# Side-chain swaps in a minibinder against stage II sporulation protein R

The target was stage II sporulation protein R from Bacillota.

Target sequence: MARFWRRLGILALAAGALTWGAGLLRDSKALEENLVRLHVVANSDSQEDQDLKLQVRDAIVAQLNGVMEELDSAQEAKEFLAEHLGELEDTANRVLQQAGSHLKAQVSLALEEFPTRVYDTFQLPAGLYEALRVTIGEGAGHNWWCVVFPTLCVPASSEGFQETAEASGLSSQLAGTLTREEGEYEIRFQFLDWLGQVKNWLHS

Starting binder sequence: SEEEVEKLLEEKFDKYIETLKEFKEAGLSEEEIKIFPAFNAIFAYILDSPEFGLSPEKKKELIKFFLNYMDNVMKIVKKRQ

The two are predicted to dock like this:
């Protein structure tokens, strides 16, 4: 009798753990499916090349913001970006030419590794994300990292972030996990981040 | 034998329950406590699965990731006490 109830308790804990683990895997997949990120890589760490990176970043973000705000999903954003890579590359190269640089930029859209990123009102775990990559020259300098869909490249309040994230398809639990609030979500974020680090590590 | 396998399973689950009680006493919620069995299962699968074929150096790196996140989790737990 006691052995039977102990086994039942063990099975209930195992079932609960599997359910929770499935939720974690769904959240990790939801981040990949519902976000499009931006990755701008400078030619070098020189001040001139870092300044060029920021000018290219600003132009790319400015070109995308109006369009991204009108799109309903990350899938639509990915399709738009895939169809307009040439225009984005032209924009980046125009900025470089107008700044007097002989450097060239290349623009691509692919699944890429991202580190853990902490922003003013939210944080994103490490992991694989579909990303617009802008590589300036040799791409040997420090990177700039952002989210282009939903439009979060500019810091927003925690309330503004959660509403935007939920509208883009993230669950309320996942959106809350990203808000940087102390409490029940802190440990969940650590495990999402660990899972993302492992995904990056397996990818590399 | 099947009895030996069943005994090992019970020992493993008894150890997991003991660990979960320690974390519950340290202030983890019931939902947070469920994280550790799932985390350990994913970790063990990646570590030992032939599908991934990890080198010894890759296995060391994965173990370091695990220990680092466990340290971070324990810091959060201690702050709640």
């Amino acid at each position: 009798m006691a052995r039977f109830w102990r086994r039942l308790g063990i099975l209930a804990l195992a079932a609960g753990a599997l359910t929770w683990g499935a939720g974690l895997l769904r959240d990790s997949k939801a981040l990949e499916e519902n976000l499009v990120r931006l990755h701008v890589v400078a030619n070098s760490d020189s001040q001139e090349d870092q300044d060029l990176k920021l000018q290219v970043r600003d132009a790319i973000v400015a070109q995308l913001n109006g369009v991204m705000e009108e799109l309903d999903s990350a899938q639509e954003a990915k399709e738009f970006l895939a169809e307009h890579l040439g225009e984005l590359e032209d924009t980046a190269n125009r900025v470089l030419q107008q700044a007097g640089s002989h450097l060239k930029a290349q623009v691509s859209l692919a699944l890429e590794e991202f580190p853990t990123r902490v922003y003013d009102t939210f944080q994103l775990p490490a992991g694989l994300y579909e990303a617009l990559r802008v590589t300036i020259g040799e791409g040997a300098g420090h990177n700039w990292w952002c989210v282009v869909f939903p439009t979060l490249c500019v810091p927003a309040s925690s309330e503004g972030f959660q509403e935007t994230a939920e509208a883009s398809g993230l669950s309320s639990q996942l959106a809350g996990t990203l808000t940087r609030e102390e409490g029940e979500y802190e440990i969940r974020f650590q495990f999402l981040d660990w899972l993302g680090q492992v995904k990056n590590w397996l990818h590399s | 034998s099947e009895e030996e396998v069943e005994k090992l399973l019970e020992e493993k689950f008894d150890k997991y329950i003991e660990t979960l009680k320690e974390f519950k006493e340290a202030g983890l919620s019931e939902e947070e406590i469920k994280i550790f069995p799932a985390f350990n299962a994913i970790f063990a699968y990646i570590l030992d699965s032939p599908e991934f074929g990890l080198s010894p150096e890759k296995k060391k790196e994965l173990i370091k990731f695990f220990l680092n996140y466990m340290d971070n989790v324990m810091k959060i737990v201690k702050k709640r006490q």

All structures and binding outcomes described here were computed, and none was measured experimentally.

## 1. Candidate p.Leu54Ile

The swap p.Leu54Ile was predicted to be harmful, and the starting design remained the parent sequence. Leu54, in a binder loop, had rested against the target's Trp201. Isoleucine is equally hydrophobic but branches closer to the backbone, which may have fitted this spot less well. The candidate could not be placed reliably on the target, so its contacts were unknown.

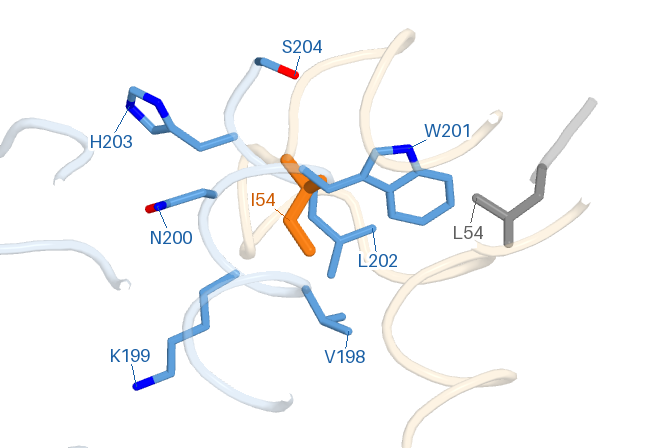
The p.Leu54Ile variant is laid onto the earlier pose near target Trp201 and Leu202, with the old side chain gray, the new one orange and target residues blue. Throughout, dashed lines are the polar contacts of just the one model drawn; the discussion ignores those that don't recur across predictions.

## 2. Candidate p.Ile35Phe + p.Phe52Val

The pair p.Ile35Phe + p.Phe52Val scored below the parent sequence and was dropped. Ile35, in binder helix 2, had contacted target Trp20, Ile187 and Phe191, while the loop residue Phe52 had met target Leu202. No dependable binding arrangement emerged for the candidate. Crowding at position 35 and lost hydrophobic coverage at position 52 were both plausible, but could not be separated.

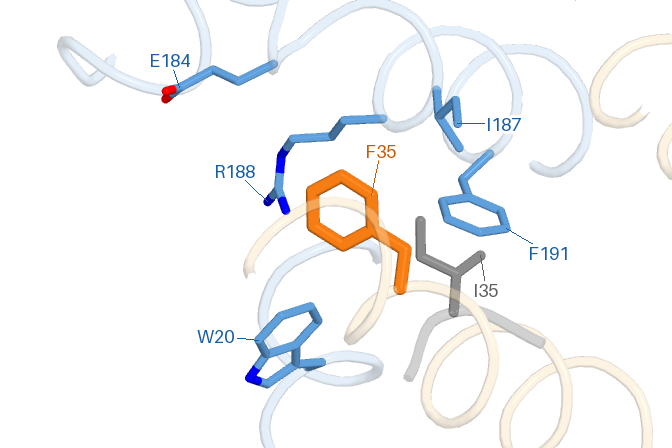
The p.Ile35Phe swap is shown with target Trp20, Ile187 and Phe191.

## 3. Candidate p.Phe13Met + p.Phe65Met

With p.Phe13Met + p.Phe65Met, predicted binding was greatly improved, and this candidate became the parent sequence. In binder helix 3, Phe65 had touched only target Trp201, whereas Met65 also reached Gln197 and Val198. In helix 1, Phe13 had met target Ile10, but Met13 had no consistent partner. Elsewhere, binder Lys79 gained salt bridges to target Glu182 and Glu186, and binder Pro37 left target Ala17.

Flexible methionine may have followed the target helix more closely than a rigid ring could, although neither swap was tested alone.

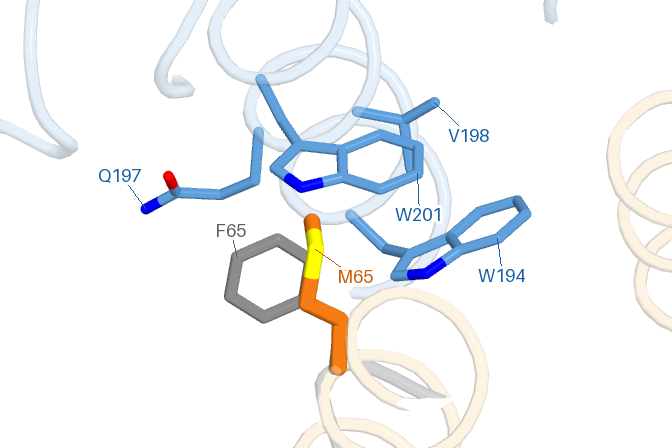
The p.Phe65Met swap is shown with target Trp194, Gln197, Val198 and Trp201.

## 4. Candidate p.Ala38Val

Predicted binding was essentially unchanged by p.Ala38Val, which was not kept. Ala38, in binder helix 2, had lain against target Ala17 and Trp20, whereas valine lay against Gly21. Glycine leaves a shallow space on a helix surface, so a slightly larger nonpolar group apparently fitted, trading one set of contacts for another of similar value.

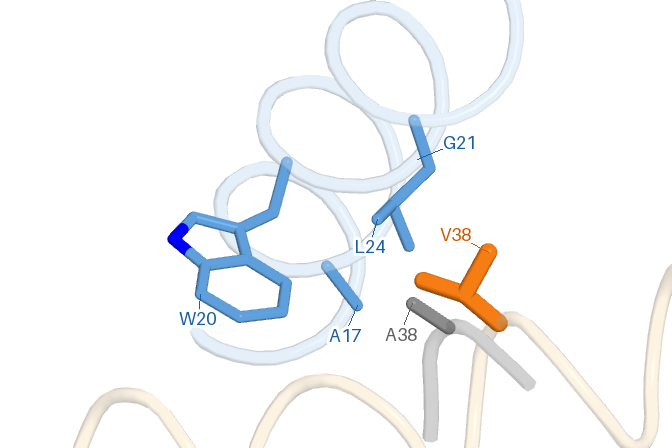
The p.Ala38Val swap is shown with target Ala17, Trp20, Gly21 and Leu24.

## 5. Candidate p.Ile46Gln + p.Glu61Gln

Together, p.Ile46Gln + p.Glu61Gln were expected to reduce affinity sharply, and both were discarded. Ile46, in binder helix 2, had only grazed target Val198, and Gln46 grazed Trp194 and Val198. In helix 3, Gln61 preserved the hydrogen bond and packing that Glu61 had made with target Trp201.

These similar contacts did not explain the loss. A polar amide beside a hydrophobic surface, or the removal of a negative charge, might have contributed.

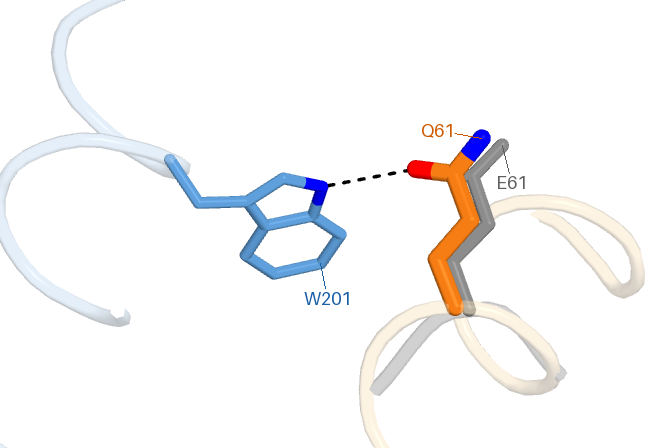
The p.Glu61Gln swap is shown beside target Trp201, with the old binder laid onto the new pose.

## 6. Candidate p.Phe23Met

The swap p.Phe23Met scored above the parent sequence and was carried forward. Phe23, in binder helix 1, had made no lasting contact with the target, and Met23 only brushed target Ile187. Binder Phe66 also gained packing against target Trp194. With so little direct contact, the benefit may have been indirect, a more pliable side chain letting the binder's helices settle differently.

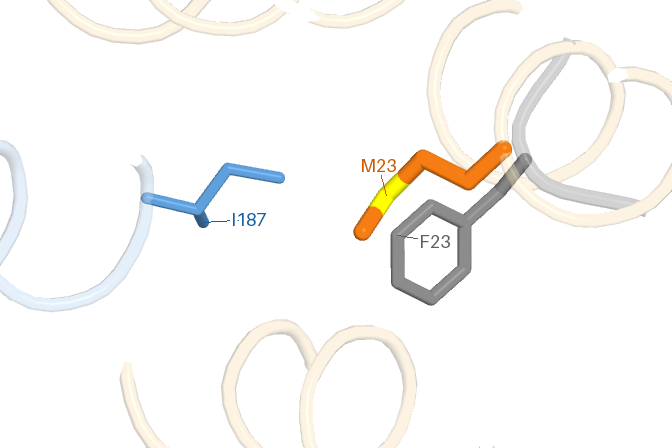
The p.Phe23Met swap is shown with target Ile187.

## 7. Candidate p.Ala38Arg

The swap p.Ala38Arg was predicted to be very harmful, so alanine stayed. Arg38 kept alanine's contact with target Ala17 but lost Trp20. Its binder neighbours changed too: Lys34 lost target Trp20, Ile35 lost target Arg188, and Ile42 exchanged target Trp194 for Trp20. Binder Tyr69 gained target Phe191.

Since valine had been tolerated, the likely difficulty was arginine's much greater length, or its charge, against a largely nonpolar helix face.

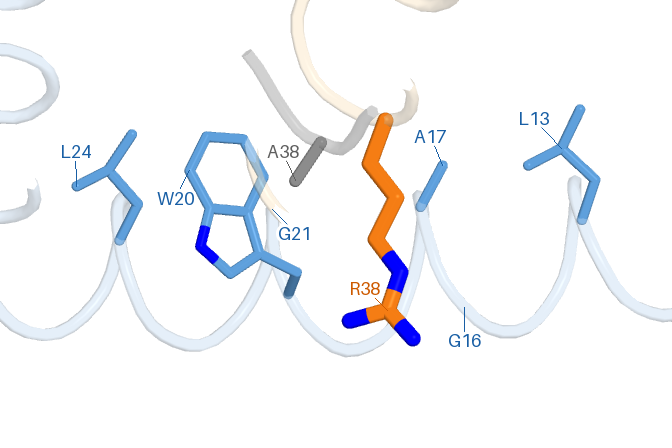
The p.Ala38Arg swap is shown with target Ala17, Trp20 and their neighbours.

## 8. Candidate p.Phe39Ser

The swap p.Phe39Ser was expected to enhance affinity, and it entered the parent sequence. Phe39, in binder helix 2, had contacted target Phe191 and Trp194, while serine retained only Phe191. Binder Ile35 and Tyr69 gained packing with target Ile187 and Phe191, respectively. In exchange, binder Ala38 lost target Ala17, binder Ile42 lost target Gly21, and Tyr69 lost its hydrogen bond to target Asp193.

Removing the ring may have let surrounding side chains close in on the target's aromatic patch, suggesting that a residue can make contacts and still obstruct its neighbours.

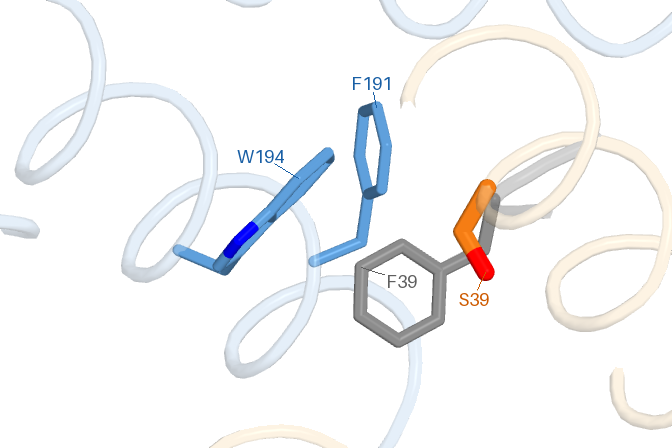
The p.Phe39Ser swap is shown with target Phe191 and Trp194.

## 9. Candidate p.Phe43Tyr

Candidate p.Phe43Tyr scored about level with the parent sequence and was not adopted. Either ring, projecting from binder helix 2, lay against target Trp194, so the added hydroxyl seemed to matter little. Binder Glu6 gained salt bridges to target Arg3 and Arg7, and binder Ile76 lost target Gln190, with no net predicted advantage.

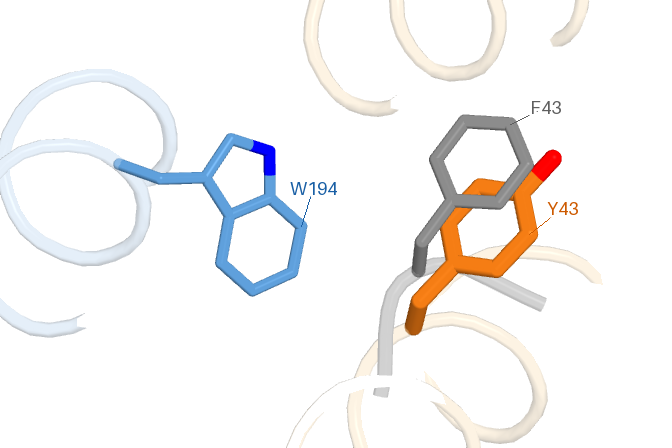
The p.Phe43Tyr swap is shown with target Trp194.

## 10. Candidate p.Lys58Met

The swap p.Lys58Met was predicted to be harmless but of no benefit, and lysine was retained. At this position in binder helix 3, both side chains leaned on target Trp201. Lysine probably made that contact through its hydrocarbon stem, which uncharged methionine could imitate.

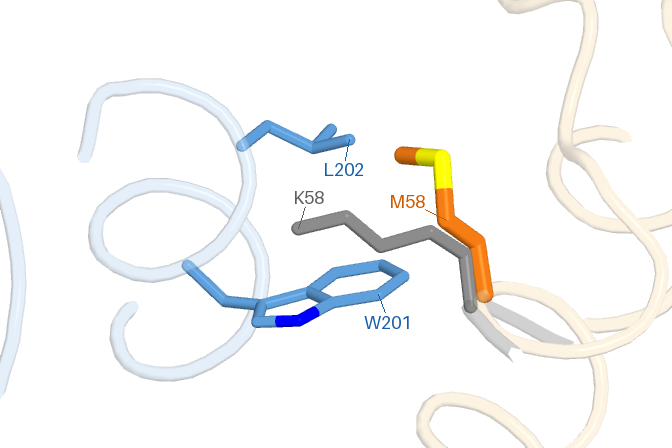
The p.Lys58Met swap is shown with target Trp201 and Leu202.

## 11. Candidate p.Lys34Met + p.Pro37Leu

With p.Lys34Met + p.Pro37Leu, predicted binding stayed much the same, and the parent sequence stood. Both original residues, in binder helix 2, had touched target Trp20. Met34 kept that contact and added Gly16, whereas Leu37 merely skimmed target Leu13 and Ala17.

Binder Glu31 gained packing with target Trp20 and a salt bridge to Arg188, and binder Glu32 reached target Ile187. Against this, binder Ala38 lost Trp20 and binder Arg80 lost its salt bridge to target Glu186. The gains and losses may have cancelled.

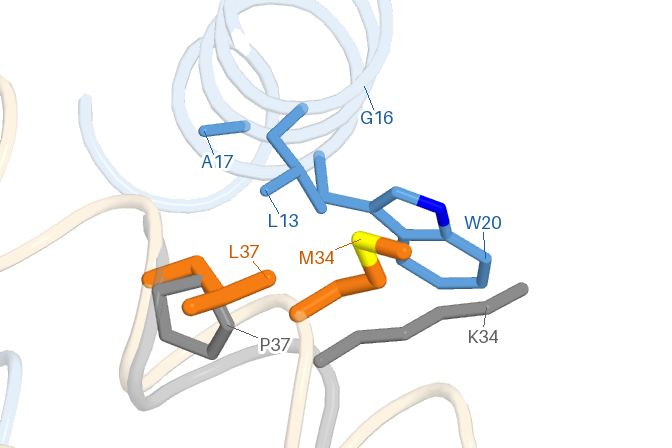
The swaps p.Lys34Met + p.Pro37Leu are shown with target Leu13, Gly16, Ala17 and Trp20.

## 12. Candidate p.Lys58Arg

The swap p.Lys58Arg was expected to leave affinity about unchanged and was not carried forward. Arginine maintained the packing against target Trp201 and added a hydrogen bond to that residue's backbone. Competition from water may have made this bond worth little. Lysine, methionine and arginine thus served similarly, perhaps because each offered the ring a long, flexible chain.

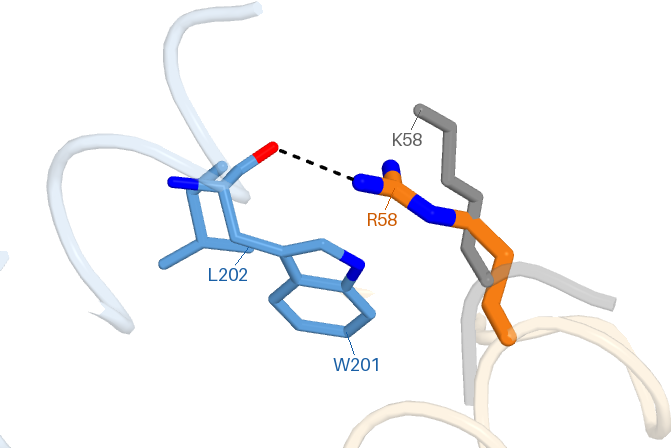
The p.Lys58Arg swap is shown with target Trp201 and Leu202.

## 13. Candidate p.Glu32Arg + p.Ile42Tyr

The combination p.Glu32Arg + p.Ile42Tyr scored far below the parent sequence and was rejected. In binder helix 2, Glu32 had touched target Glu184, but Arg32 found no stable partner despite its complementary charge. Ile42 had spanned target Leu25, Phe191 and Trp194, whereas Tyr42 faced Ala17, Trp20 and Gly21. Binder Ile35 lost target Ile187, while binder Met13 and Tyr16 picked up target Ile10 and Leu13, respectively.

The bulkier tyrosine may have shifted the binder toward the target's N-terminal helix, although the charge reversal could also have been responsible for the decline.

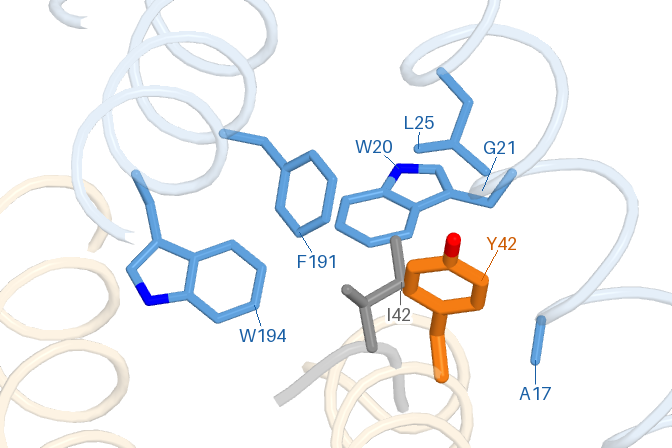
The p.Ile42Tyr swap is shown with target Trp20, Leu25, Phe191 and Trp194.

## 14. Candidate p.Ile35Leu + p.Arg80Leu

Predicted binding was reduced by p.Ile35Leu + p.Arg80Leu, and neither was kept. Binder Leu35 retained isoleucine's contacts with target Leu24 and Arg188 but lost Ile187 and Phe191. Near the end of binder helix 3, Arg80 had formed a hydrogen bond to the backbone of target Gly183 and a salt bridge to Glu186. Leu80 could form neither and scarcely reached Gly183. Altered branching, lost polar contacts or both could have accounted for the result.

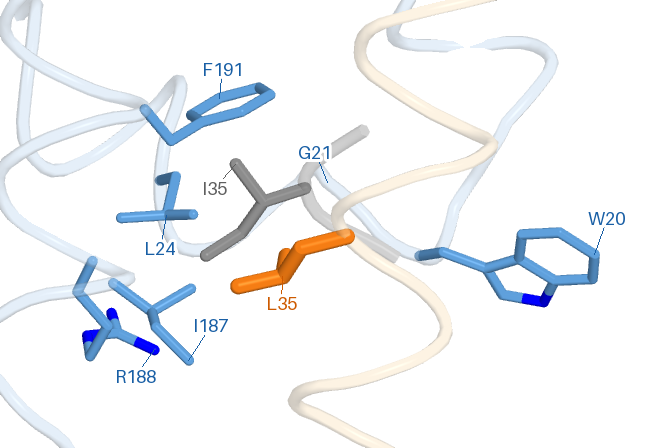
The p.Ile35Leu swap is shown with target Leu24, Ile187, Arg188 and Phe191.

## 15. Candidate p.Ser39Lys

The swap p.Ser39Lys was predicted to be strongly harmful, and serine remained. Lysine touched target Trp194 as well as Phe191, but binder Ile35 lost target Ile187, and binder Asn72 lost its packing with target Gln190. Phenylalanine had reached the same two rings and had also ranked below serine. Bulk therefore seemed unfavorable here, with lysine perhaps adding the cost of burying a charge.

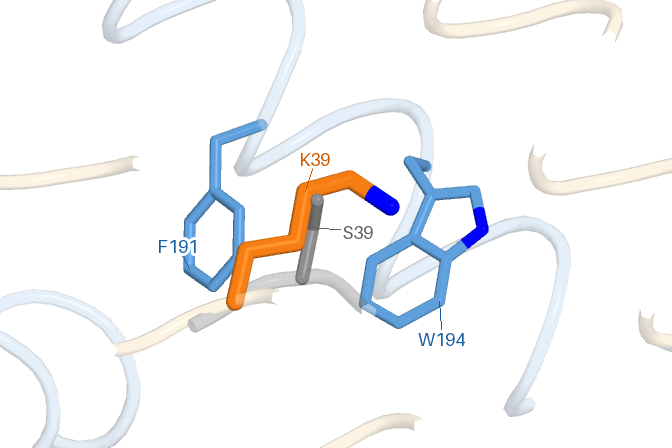
The p.Ser39Lys swap is shown with target Phe191 and Trp194.

## The highest-ranked design and the target's preferences

The best of the series was candidate 8, carrying p.Phe13Met + p.Phe23Met + p.Phe39Ser + p.Phe65Met. It scored far above the starting design, and its interface was predicted with confidence.

Final binder sequence: SEEEVEKLLEEKMDKYIETLKEMKEAGLSEEEIKIFPASNAIFAYILDSPEFGLSPEKKKELIKMFLNYMDNVMKIVKKRQ

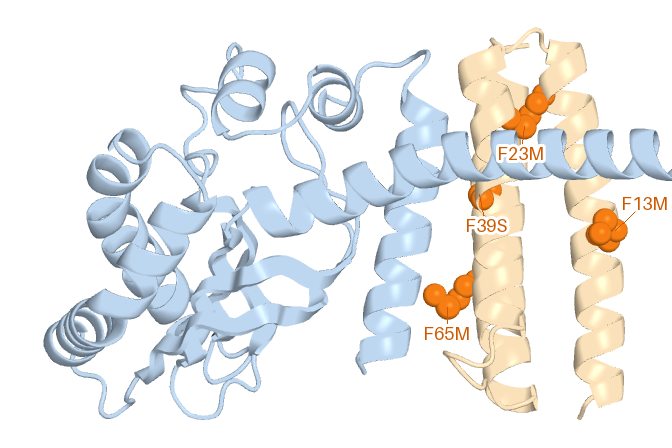
The final complex is shown with the target pale blue, the binder pale orange and the side chains that differ from the start as orange spheres.

The predictions favored a mainly hydrophobic binder face covering the target's helical residues from Ile187 to Leu202, together with Trp20, Leu24 and Leu25. On binder helix 2, Ile35 and Ile42 bridged these two regions and appeared worth retaining, though their replacements were tested only in pairs. Position 38 suited a small nonpolar side chain, position 39 did best with serine, and position 43 accepted phenylalanine or tyrosine against target Trp194. Methionine was preferred to phenylalanine at the peripheral position 23.

Around target Trp201, the favored arrangement included binder Leu54, a long side chain at 58, a hydrogen bond from Glu61, and packing from Leu62 and Met65, the last introduced together with Met13. Further along binder helix 3, Phe66, Tyr69, Val73 and Ile76 extended the packing, Asn72 hydrogen-bonded to target Gln190, and Lys79 and Arg80 paired with target Glu186.

The predictions argued against long, positively charged residues at binder positions 38 and 39, and against isoleucine at 54. Paired swaps cautioned, less specifically, against shrinking Phe52, placing glutamine at 46 and 61, reversing the charge at 32, or giving up the polar contacts of Arg80.